Engineer: The target's only cysteine lies in the site this nanobody covers. The target is a HEPN AbiU2-like domain-containing protein from Bacteroidota, possibly just one domain of it.

Target sequence: MNSFNNMNESMIFQIARFISIYDIYKNLICSNLGEKYTINKDFSKENMLILFLSSMYSLFDDQKNAQSIKKITFKNIENEKLRKEIIGNWSEIEESIKKIRHNIGFHTSKKVEGQKSATSEFNKIGQKPFELTIKLINLYFKYLKNKDNHI

Starting nanobody: DVQLVESGGGLVQPGGSLRLSCAYSGSTYGIGNVDWYRQAPGKERELVAGILLRFLGGADSTNYADSVKGRFTISRDSAKNTVYLQMNSLKPEDTAVYYCNAQMAGFLGYTSYWGQGTQVTVSS

A model of the two together, with the target as the first chain:
Amino acid sequence: MNSFNNMNESMIFQIARFISIYDIYKNLICSNLGEKYTINKDFSKENMLILFLSSMYSLFDDQKNAQSIKKITFKNIENEKLRKEIIGNWSEIEESIKKIRHNIGFHTSKKVEGQKSATSEFNKIGQKPFELTIKLINLYFKYLKNKDNHI
Amino acid sequence: DVQLVESGGGLVQPGGSLRLSCAYSGSTYGIGNVDWYRQAPGKERELVAGILLRFLGGADSTNYADSVKGRFTISRDSAKNTVYLQMNSLKPEDTAVYYCNAQMAGFLGYTSYWGQGTQVTVSS
Repeated sequence: MNSFNNMNESMIFQIARFISIYDIYKNLICSNLGEKYTINKDFSKENMLILFLSSMYSLFDDQKNAQSIKKITFKNIENEKLRKEIIGNWSEIEESIKKIRHNIGFHTSKKVEGQKSATSEFNKIGQKPFELTIKLINLYFKYLKNKDNHI
Repeated sequence: DVQLVESGGGLVQPGGSLRLSCAYSGSTYGIGNVDWYRQAPGKERELVAGILLRFLGGADSTNYADSVKGRFTISRDSAKNTVYLQMNSLKPEDTAVYYCNAQMAGFLGYTSYWGQGTQVTVSS
């Protein structure tokens, strides 16, 4: 039950889980020989997108996540600078991510309307969610290298 | 945007070996996979091998066309942003222009980027 006494370790574990979800989404989207590595592509792509966006949102939800990126700071100056950049980038897309997440999940009677709204939000933010994901990956690996160096 | 540069092609005898390189640059961190295609004169471009890139642990996932299984190996060096195609036991039917293709994930789709190609000729 006592899995995380270090608040930074708890946040980093959440980032690792997010990265693993992104890896699955990315590979599902990009596979050309992926018949043996993908299931029903249309439903799987939408479900994985919802999971990806929800896991991204959870990393920043300081109302429900005591170990969110917004709440947990780093002593290492380079890691803390990157954390602040990530928070700033998130503030630019947060409302759009909220809208996209809810609208993709609409049931059949409102699915067309929800997809049009989600498409509009994607056009507003472009590739920013994927750029933010890369910064989260960089933060994760920088943290691991700095931790190893201070042993 | 992503730029791809293939290298390592050339003339080789049957049974010989070559190692192709695909160096990728630009906005590279969003790349989900890298594939090698080939196109012989008068034929359609065909998939040869692919590698799905992963950030966390474990080996990358690789795939091969049946015609090259056991002879070709795809791999990567993430520090150099380079994917390799090791081609062993080369046959005259492997003669083609080899193209590198990278796919960058987006929302429910991907963008495809191509290199200019490198010639491989297997001949006595």

How do they meet?

Analyst: All structures and binding outcomes here come from computation, not experiment. Numbering runs sequentially along each chain, without an antibody scheme. That cysteine, target Cys30, touches binder Asn33 in CDR1 and Gln103 and Tyr110 in CDR3. The binder's Phe55 and Leu56, in CDR2, lie against target Ile19, while its Phe107 and Leu108, in CDR3, meet target Leu49.

Engineer: What does Gly109→Met/Tyr110→Ile do in CDR3?

Analyst: Predicted binding is greatly reduced. Ile110 keeps the tyrosine's contacts with target Ile29 and Cys30, and Met109 only grazes target Ile29 and Gln127. These contacts don't explain so large a drop.

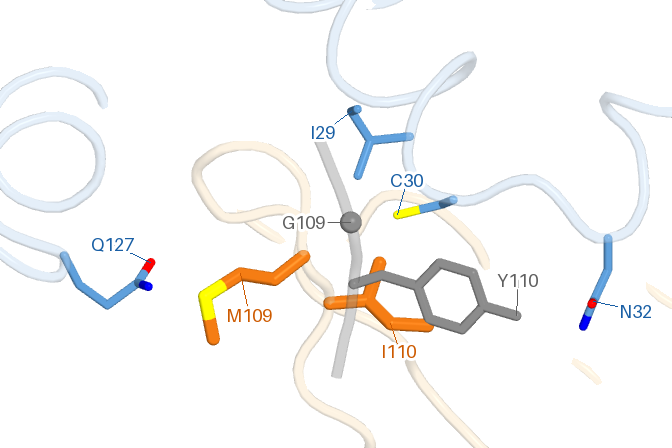
Gly109→Met/Tyr110→Ile near target Ile29, Cys30 and Gln127, with old side chains gray, new ones orange and target residues blue. Each close-up shows one of several predicted models, with close polar atoms joined by dashes; the discussion ignores those that don't recur across predictions.

Engineer: And Tyr29→Phe/Tyr110→Leu, in CDR1 and CDR3?

Analyst: That design is a far poorer predicted binder. Originally, Tyr29 rests on target Ile134, and Tyr110 on target Ile29 and Cys30. Both mutations remove a hydroxyl, but the mutant cannot be placed reliably, so its contacts are unknown.

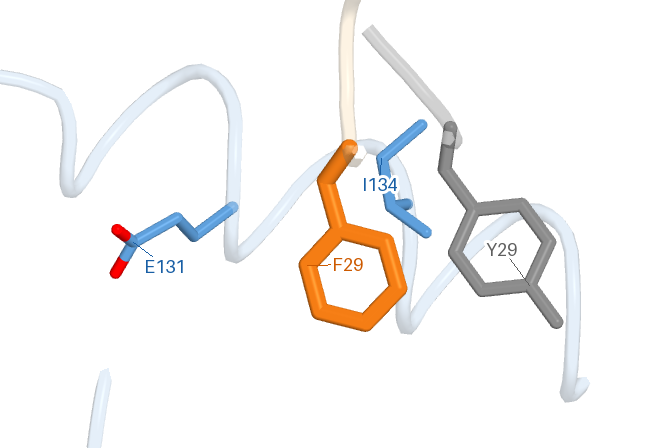
Tyr29→Phe beside target Glu131 and Ile134.

Engineer: How about Leu52→Gln/Leu53→Glu in CDR2?

Analyst: It comes out far behind in the prediction. In the starting design, Leu52 lies against target Asn27 and Ser31, and Leu53's backbone hydrogen-bonds to target Lys26. Two polar replacements might unsettle the loop, but there is no dependable model of the complex to confirm that.

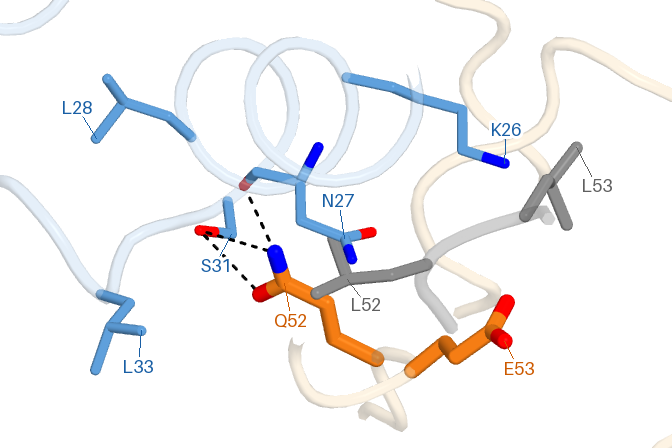
Leu52→Gln/Leu53→Glu near target Lys26, Asn27 and Ser31.

Engineer: What about Ala105→Ile/Phe107→Leu in CDR3?

Analyst: Predicted binding is essentially unchanged. Ala105 touches target Lys26, and the larger isoleucine adds target Tyr22, Ile29, Cys30 and Phe130. Leu107 keeps target Leu49 and Phe122 but leaves Phe130, and takes over binder Leu108's backbone bond to target Tyr25. Gains and losses may cancel.

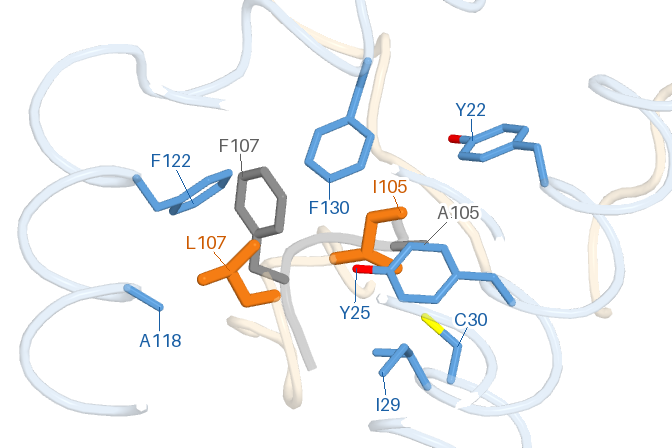
Ala105→Ile/Phe107→Leu among target Tyr22, Tyr25, Phe122 and Phe130.

Engineer: In the same loop, Gly106→Ser/Leu108→Phe?

Analyst: The pair is computed to be unfavorable. Ser106 preserves the backbone bond to target Tyr25. Phe108 reaches target Phe122, but loses the leucine's bond to Tyr25 and its contact with target Lys45. The loop may sit less well, though neither mutation can be blamed alone.

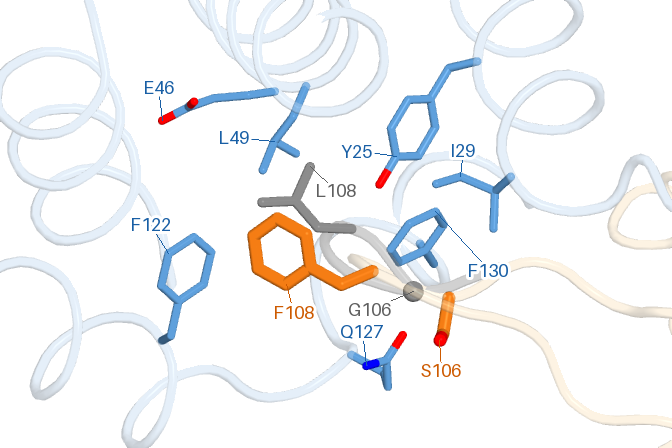
Gly106→Ser/Leu108→Phe near target Tyr25, Leu49 and Phe122.

Engineer: What happens with Tyr29→Phe/Gly32→Ile in CDR1?

Analyst: It is predicted to be very harmful. Gly32 originally skims target Lys26, Asn27 and Cys30, and the mutant has no trustworthy placement. Both designs with Phe29 fare badly, which suggests that the tyrosine's hydroxyl matters, although each carries another mutation.

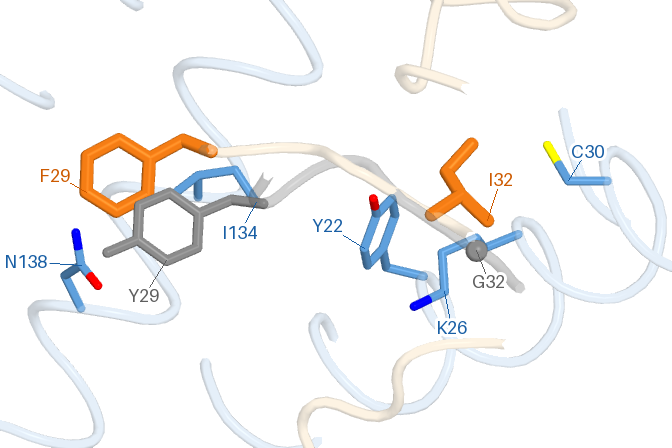
Tyr29→Phe/Gly32→Ile near target Lys26, Cys30 and Ile134.

Engineer: And Phe55→Ile/Gly109→Ser, in CDR2 and CDR3?

Analyst: Predicted binding is improved, and this design replaces the start as the current lead. Ile55 keeps the ring's contacts with target Ile19, Tyr22, Asp23, Lys26 and Ile137, holds the backbone bond to Asp23, and adds target Phe141. Ser109, like the glycine, only brushes target Ile29. The branched isoleucine may fit better between the target's helices, but its effect isn't isolated.

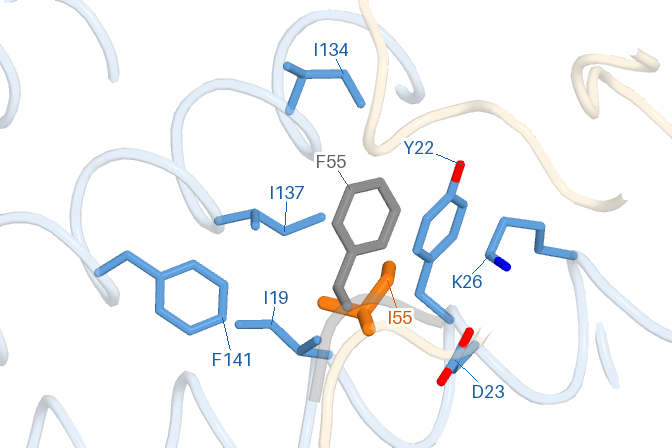
Phe55→Ile among target Ile19, Tyr22, Ile137 and Phe141.

Engineer: From that lead, what does Ala105→Pro/Phe107→Gly do in CDR3?

Analyst: It comes out about level in the prediction. Proline adds contacts with target Tyr25, Cys30 and Phe130, while glycine gives up target Leu49 and Phe122. Backbone bonding to Tyr25 shifts from binder positions 106 and 108 to 107. The proline's packing may offset the missing phenyl ring.

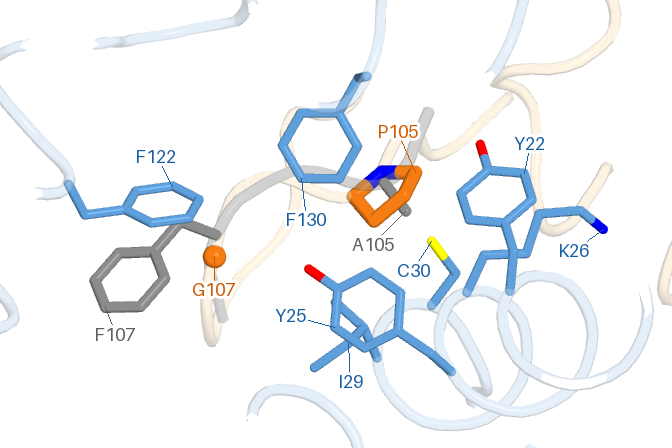
Ala105→Pro/Phe107→Gly near target Tyr25, Cys30, Phe122 and Phe130.

Engineer: How does Asn33→Tyr/Ile55→Leu fare, in CDR1 and CDR2?

Analyst: It is predicted to be harmless, without a gain. Tyr33 extends from target Cys30 to Ser31 and Asn32. Leu55 still meets target Ile19 and Tyr22 but loses Ile137 and Phe141, so extra contact in one place may balance less in another.

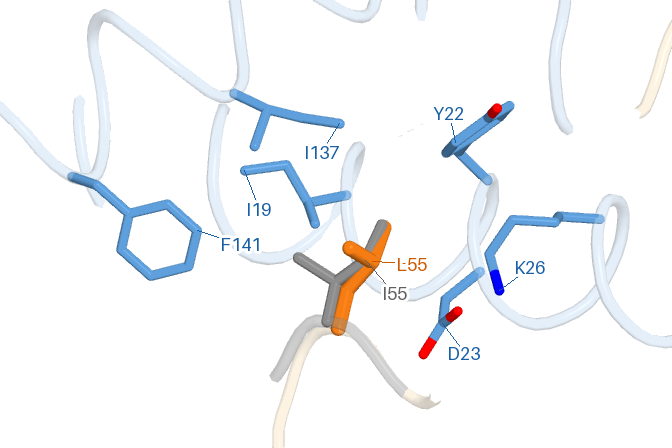
Ile55→Leu among target Ile19, Tyr22, Ile137 and Phe141.

Engineer: And Asp35→His/Leu108→Phe, in CDR1 and CDR3?

Analyst: This is a poorer predicted binder than the current lead. Asp35 hydrogen-bonds to target Asn32, whereas histidine finds no lasting partner. Phe108 keeps target Lys45, Glu46 and Leu49 and adds Phe122, but drops the backbone bond to target Tyr25. The lost hydrogen bonds plausibly outweigh the added packing.

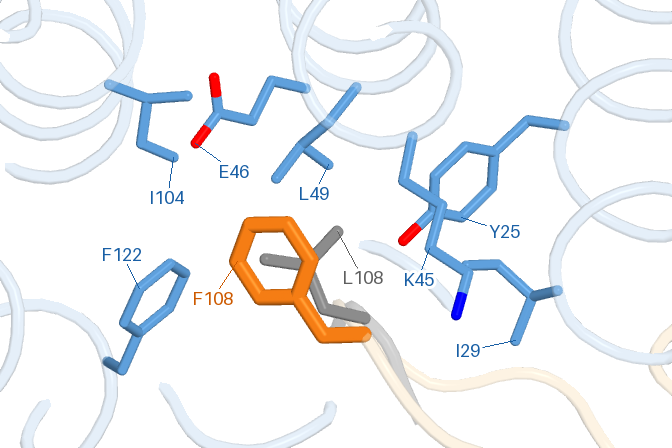
Leu108→Phe near target Tyr25, Lys45, Leu49 and Phe122.

Engineer: What about Arg54→Pro/Ser109→Asp, in CDR2 and CDR3?

Analyst: The pair is computed to be neutral. Before and after, position 54 scarcely reaches target Asp23, and position 109 scarcely reaches target Ile29. Such marginal contact probably explains why changes in charge are tolerated.

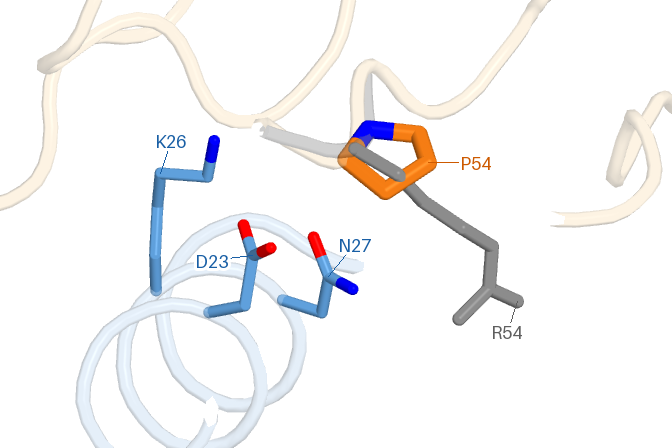
Arg54→Pro beside target Asp23, Lys26 and Asn27.

Engineer: And Ile31→Leu/Gly106→Ala, in CDR1 and CDR3?

Analyst: Predicted binding stays about the same. Position 31 hydrogen-bonds to target Lys26 and position 106 to target Tyr25. Both bonds use the binder's backbone, and both survive these modest side-chain changes.

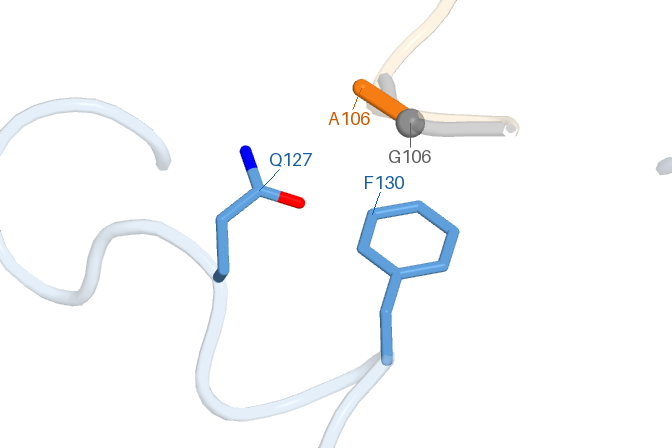
Gly106→Ala beside target Gln127 and Phe130.

Engineer: In those same loops, Asn33→Val/Tyr110→Ser?

Analyst: That design roughly ties with the current lead in the prediction. Val33 touches target Cys30 as the asparagine does, and Ser110 keeps Cys30 while losing target Ile29. An aromatic ring at 110 therefore seems dispensable in this design.

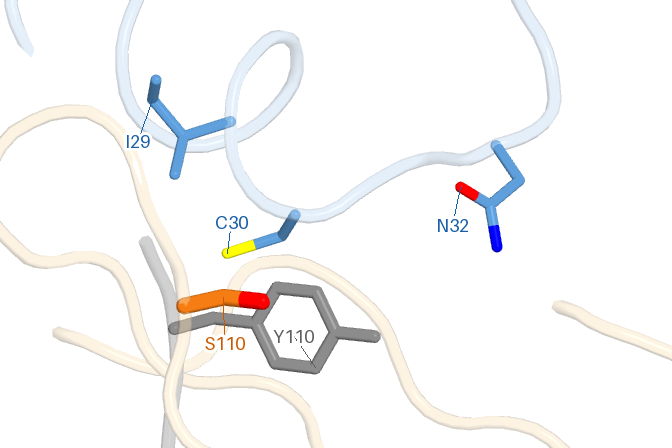
Tyr110→Ser near target Ile29, Cys30 and Asn32.

Engineer: What does Gly32→Leu/Gly106→Asp do, again in CDR1 and CDR3?

Analyst: Predicted binding is reduced. Leu32 makes no stable contact with the target. Asp106 hydrogen-bonds to target Gln127, but binder positions 106 and 108 both lose their backbone bonds to target Tyr25, while 107 gains one. Replacing flexible glycines with bulk or charge may strain these loops.

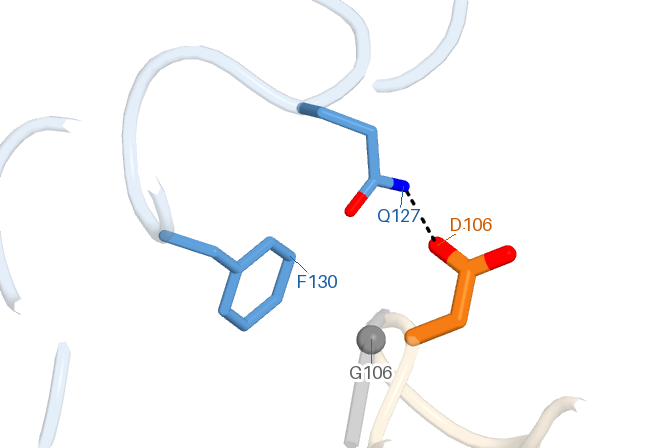
Gly106→Asp beside target Gln127 and Phe130.

Engineer: And Leu52→Ser/Leu108→Phe, in CDR2 and CDR3?

Analyst: Together they are predicted to be harmless, though no help. The small Ser52 largely withdraws from target Asn27, Ser31 and Leu33. Phe108 keeps target Lys45, Glu46 and Leu49 and, this time, the backbone bond to target Tyr25. Phenylalanine may be acceptable here when the backbone stays in place.

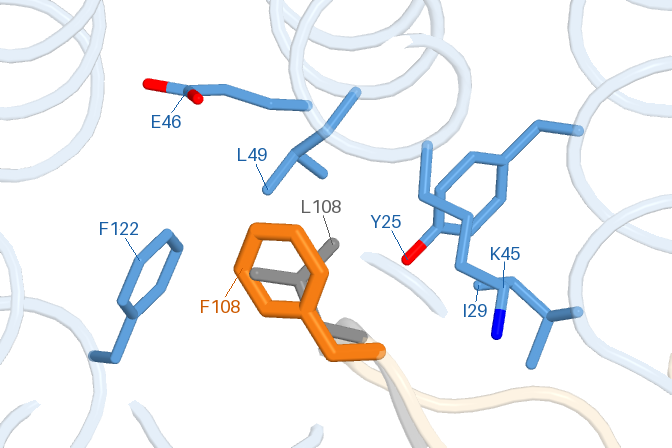
Leu108→Phe near target Tyr25, Lys45, Glu46 and Leu49.

Engineer: How about Gly50→Asp/Tyr110→Phe, also in CDR2 and CDR3?

Analyst: Predicted binding is effectively unchanged. Asp50 rests against target Leu33, which the glycine hardly reaches. Phe110 retains target Ile29 and Cys30, suggesting that the hydroxyl at this position contributes little.

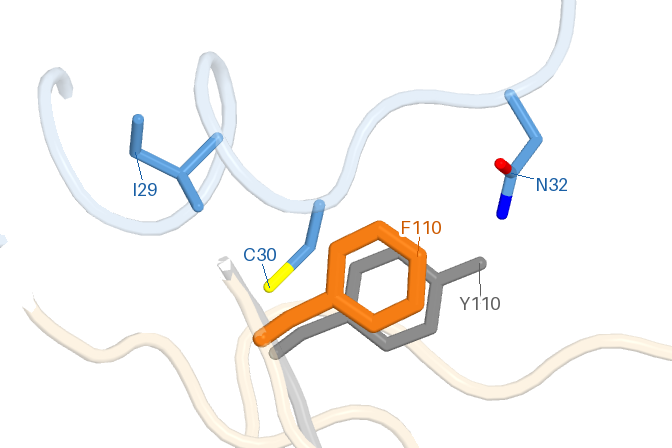
Tyr110→Phe near target Ile29, Cys30 and Asn32.

Engineer: What about Gln103→Lys/Ala105→Pro in CDR3?

Analyst: It comes out ahead in the prediction and becomes the current lead. Lys103 touches target Cys30 as the glutamine does. Pro105 keeps target Lys26, trades Ile29 for Tyr22, Cys30 and Phe130, and gains a backbone bond to target Gln127. Binder Tyr29 also gains a backbone bond to target Tyr22. Proline may brace the loop, now with binder Phe107 retained, but the lysine could contribute too.

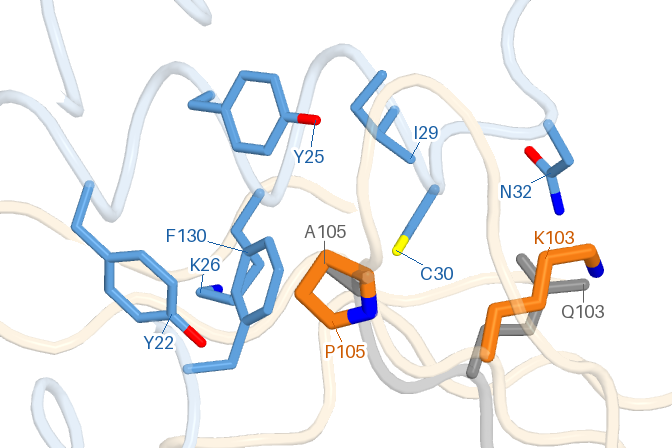
Gln103→Lys/Ala105→Pro among target Tyr22, Lys26, Cys30 and Phe130.

Engineer: From there, what does Gly30→Asp/Leu108→Ala do, in CDR1 and CDR3?

Analyst: It is computed to be unfavorable. Where glycine makes little contact, Asp30 gains a hydrogen bond to target Tyr22 and a salt bridge with target Lys26. Ala108 keeps its backbone bond but no longer reaches target Lys45, Glu46 or Leu49. The new polar contacts, which carry a cost in shedding water, may not repay that lost packing.

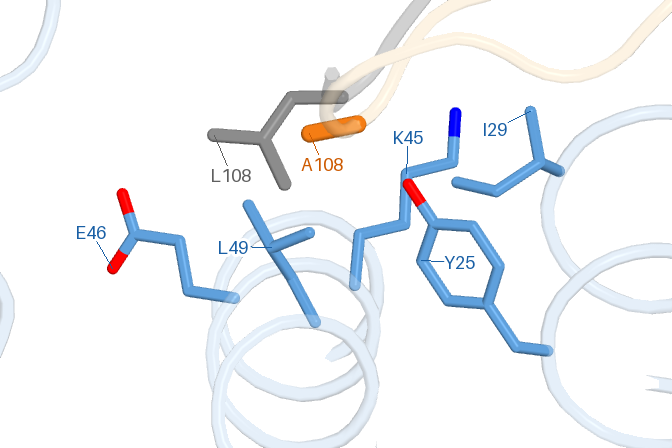
Leu108→Ala near target Tyr25, Lys45, Glu46 and Leu49.

Engineer: Which design is best overall?

Analyst: The one carrying Phe55→Ile/Gln103→Lys/Ala105→Pro/Gly109→Ser. It is a far better predicted binder than the start, with a confidently modelled interface.

Final sequence: DVQLVESGGGLVQPGGSLRLSCAYSGSTYGIGNVDWYRQAPGKERELVAGILLRILGGADSTNYADSVKGRFTISRDSAKNTVYLQMNSLKPEDTAVYYCNAKMPGFLSYTSYWGQGTQVTVSS

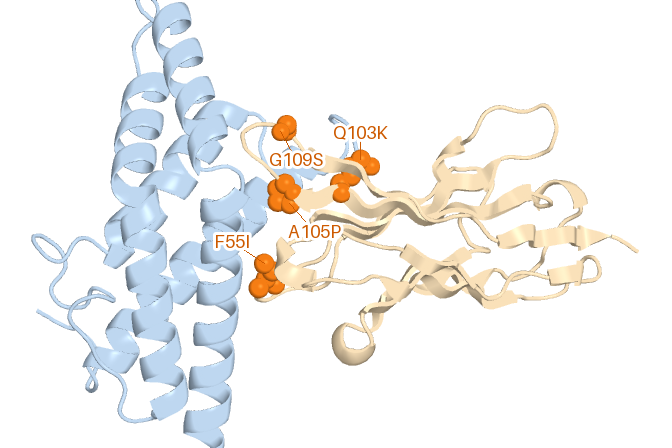
The final complex, with the target pale blue, the binder pale orange and side chains that differ from the start as orange spheres.

Engineer: So what does this target want from a binder?

Analyst: The predictions favor hydrophobic side chains against its helices, held in place by backbone hydrogen bonds. In CDR2, that means aliphatic Ile55 and Leu56 beside target Ile19 and Phe141. In CDR3, it means Pro105 against target Tyr22 and Phe130, accompanied by Lys103 at target Cys30, then glycine or alanine at 106 and large nonpolar residues at 107 and 108 around target Leu49. In CDR1, they favor keeping Tyr29, along with Asp35 for its bond to target Asn32.

Binder positions 33, 54, 109 and 110 tolerate some variety, though not the pairing of Met109 with Ile110. The predictions also discourage bulk at 32, serine or aspartate at 106, alanine at 108, and Gln52 together with Glu53. Because the mutations all come in pairs, each preference at a single position remains an inference.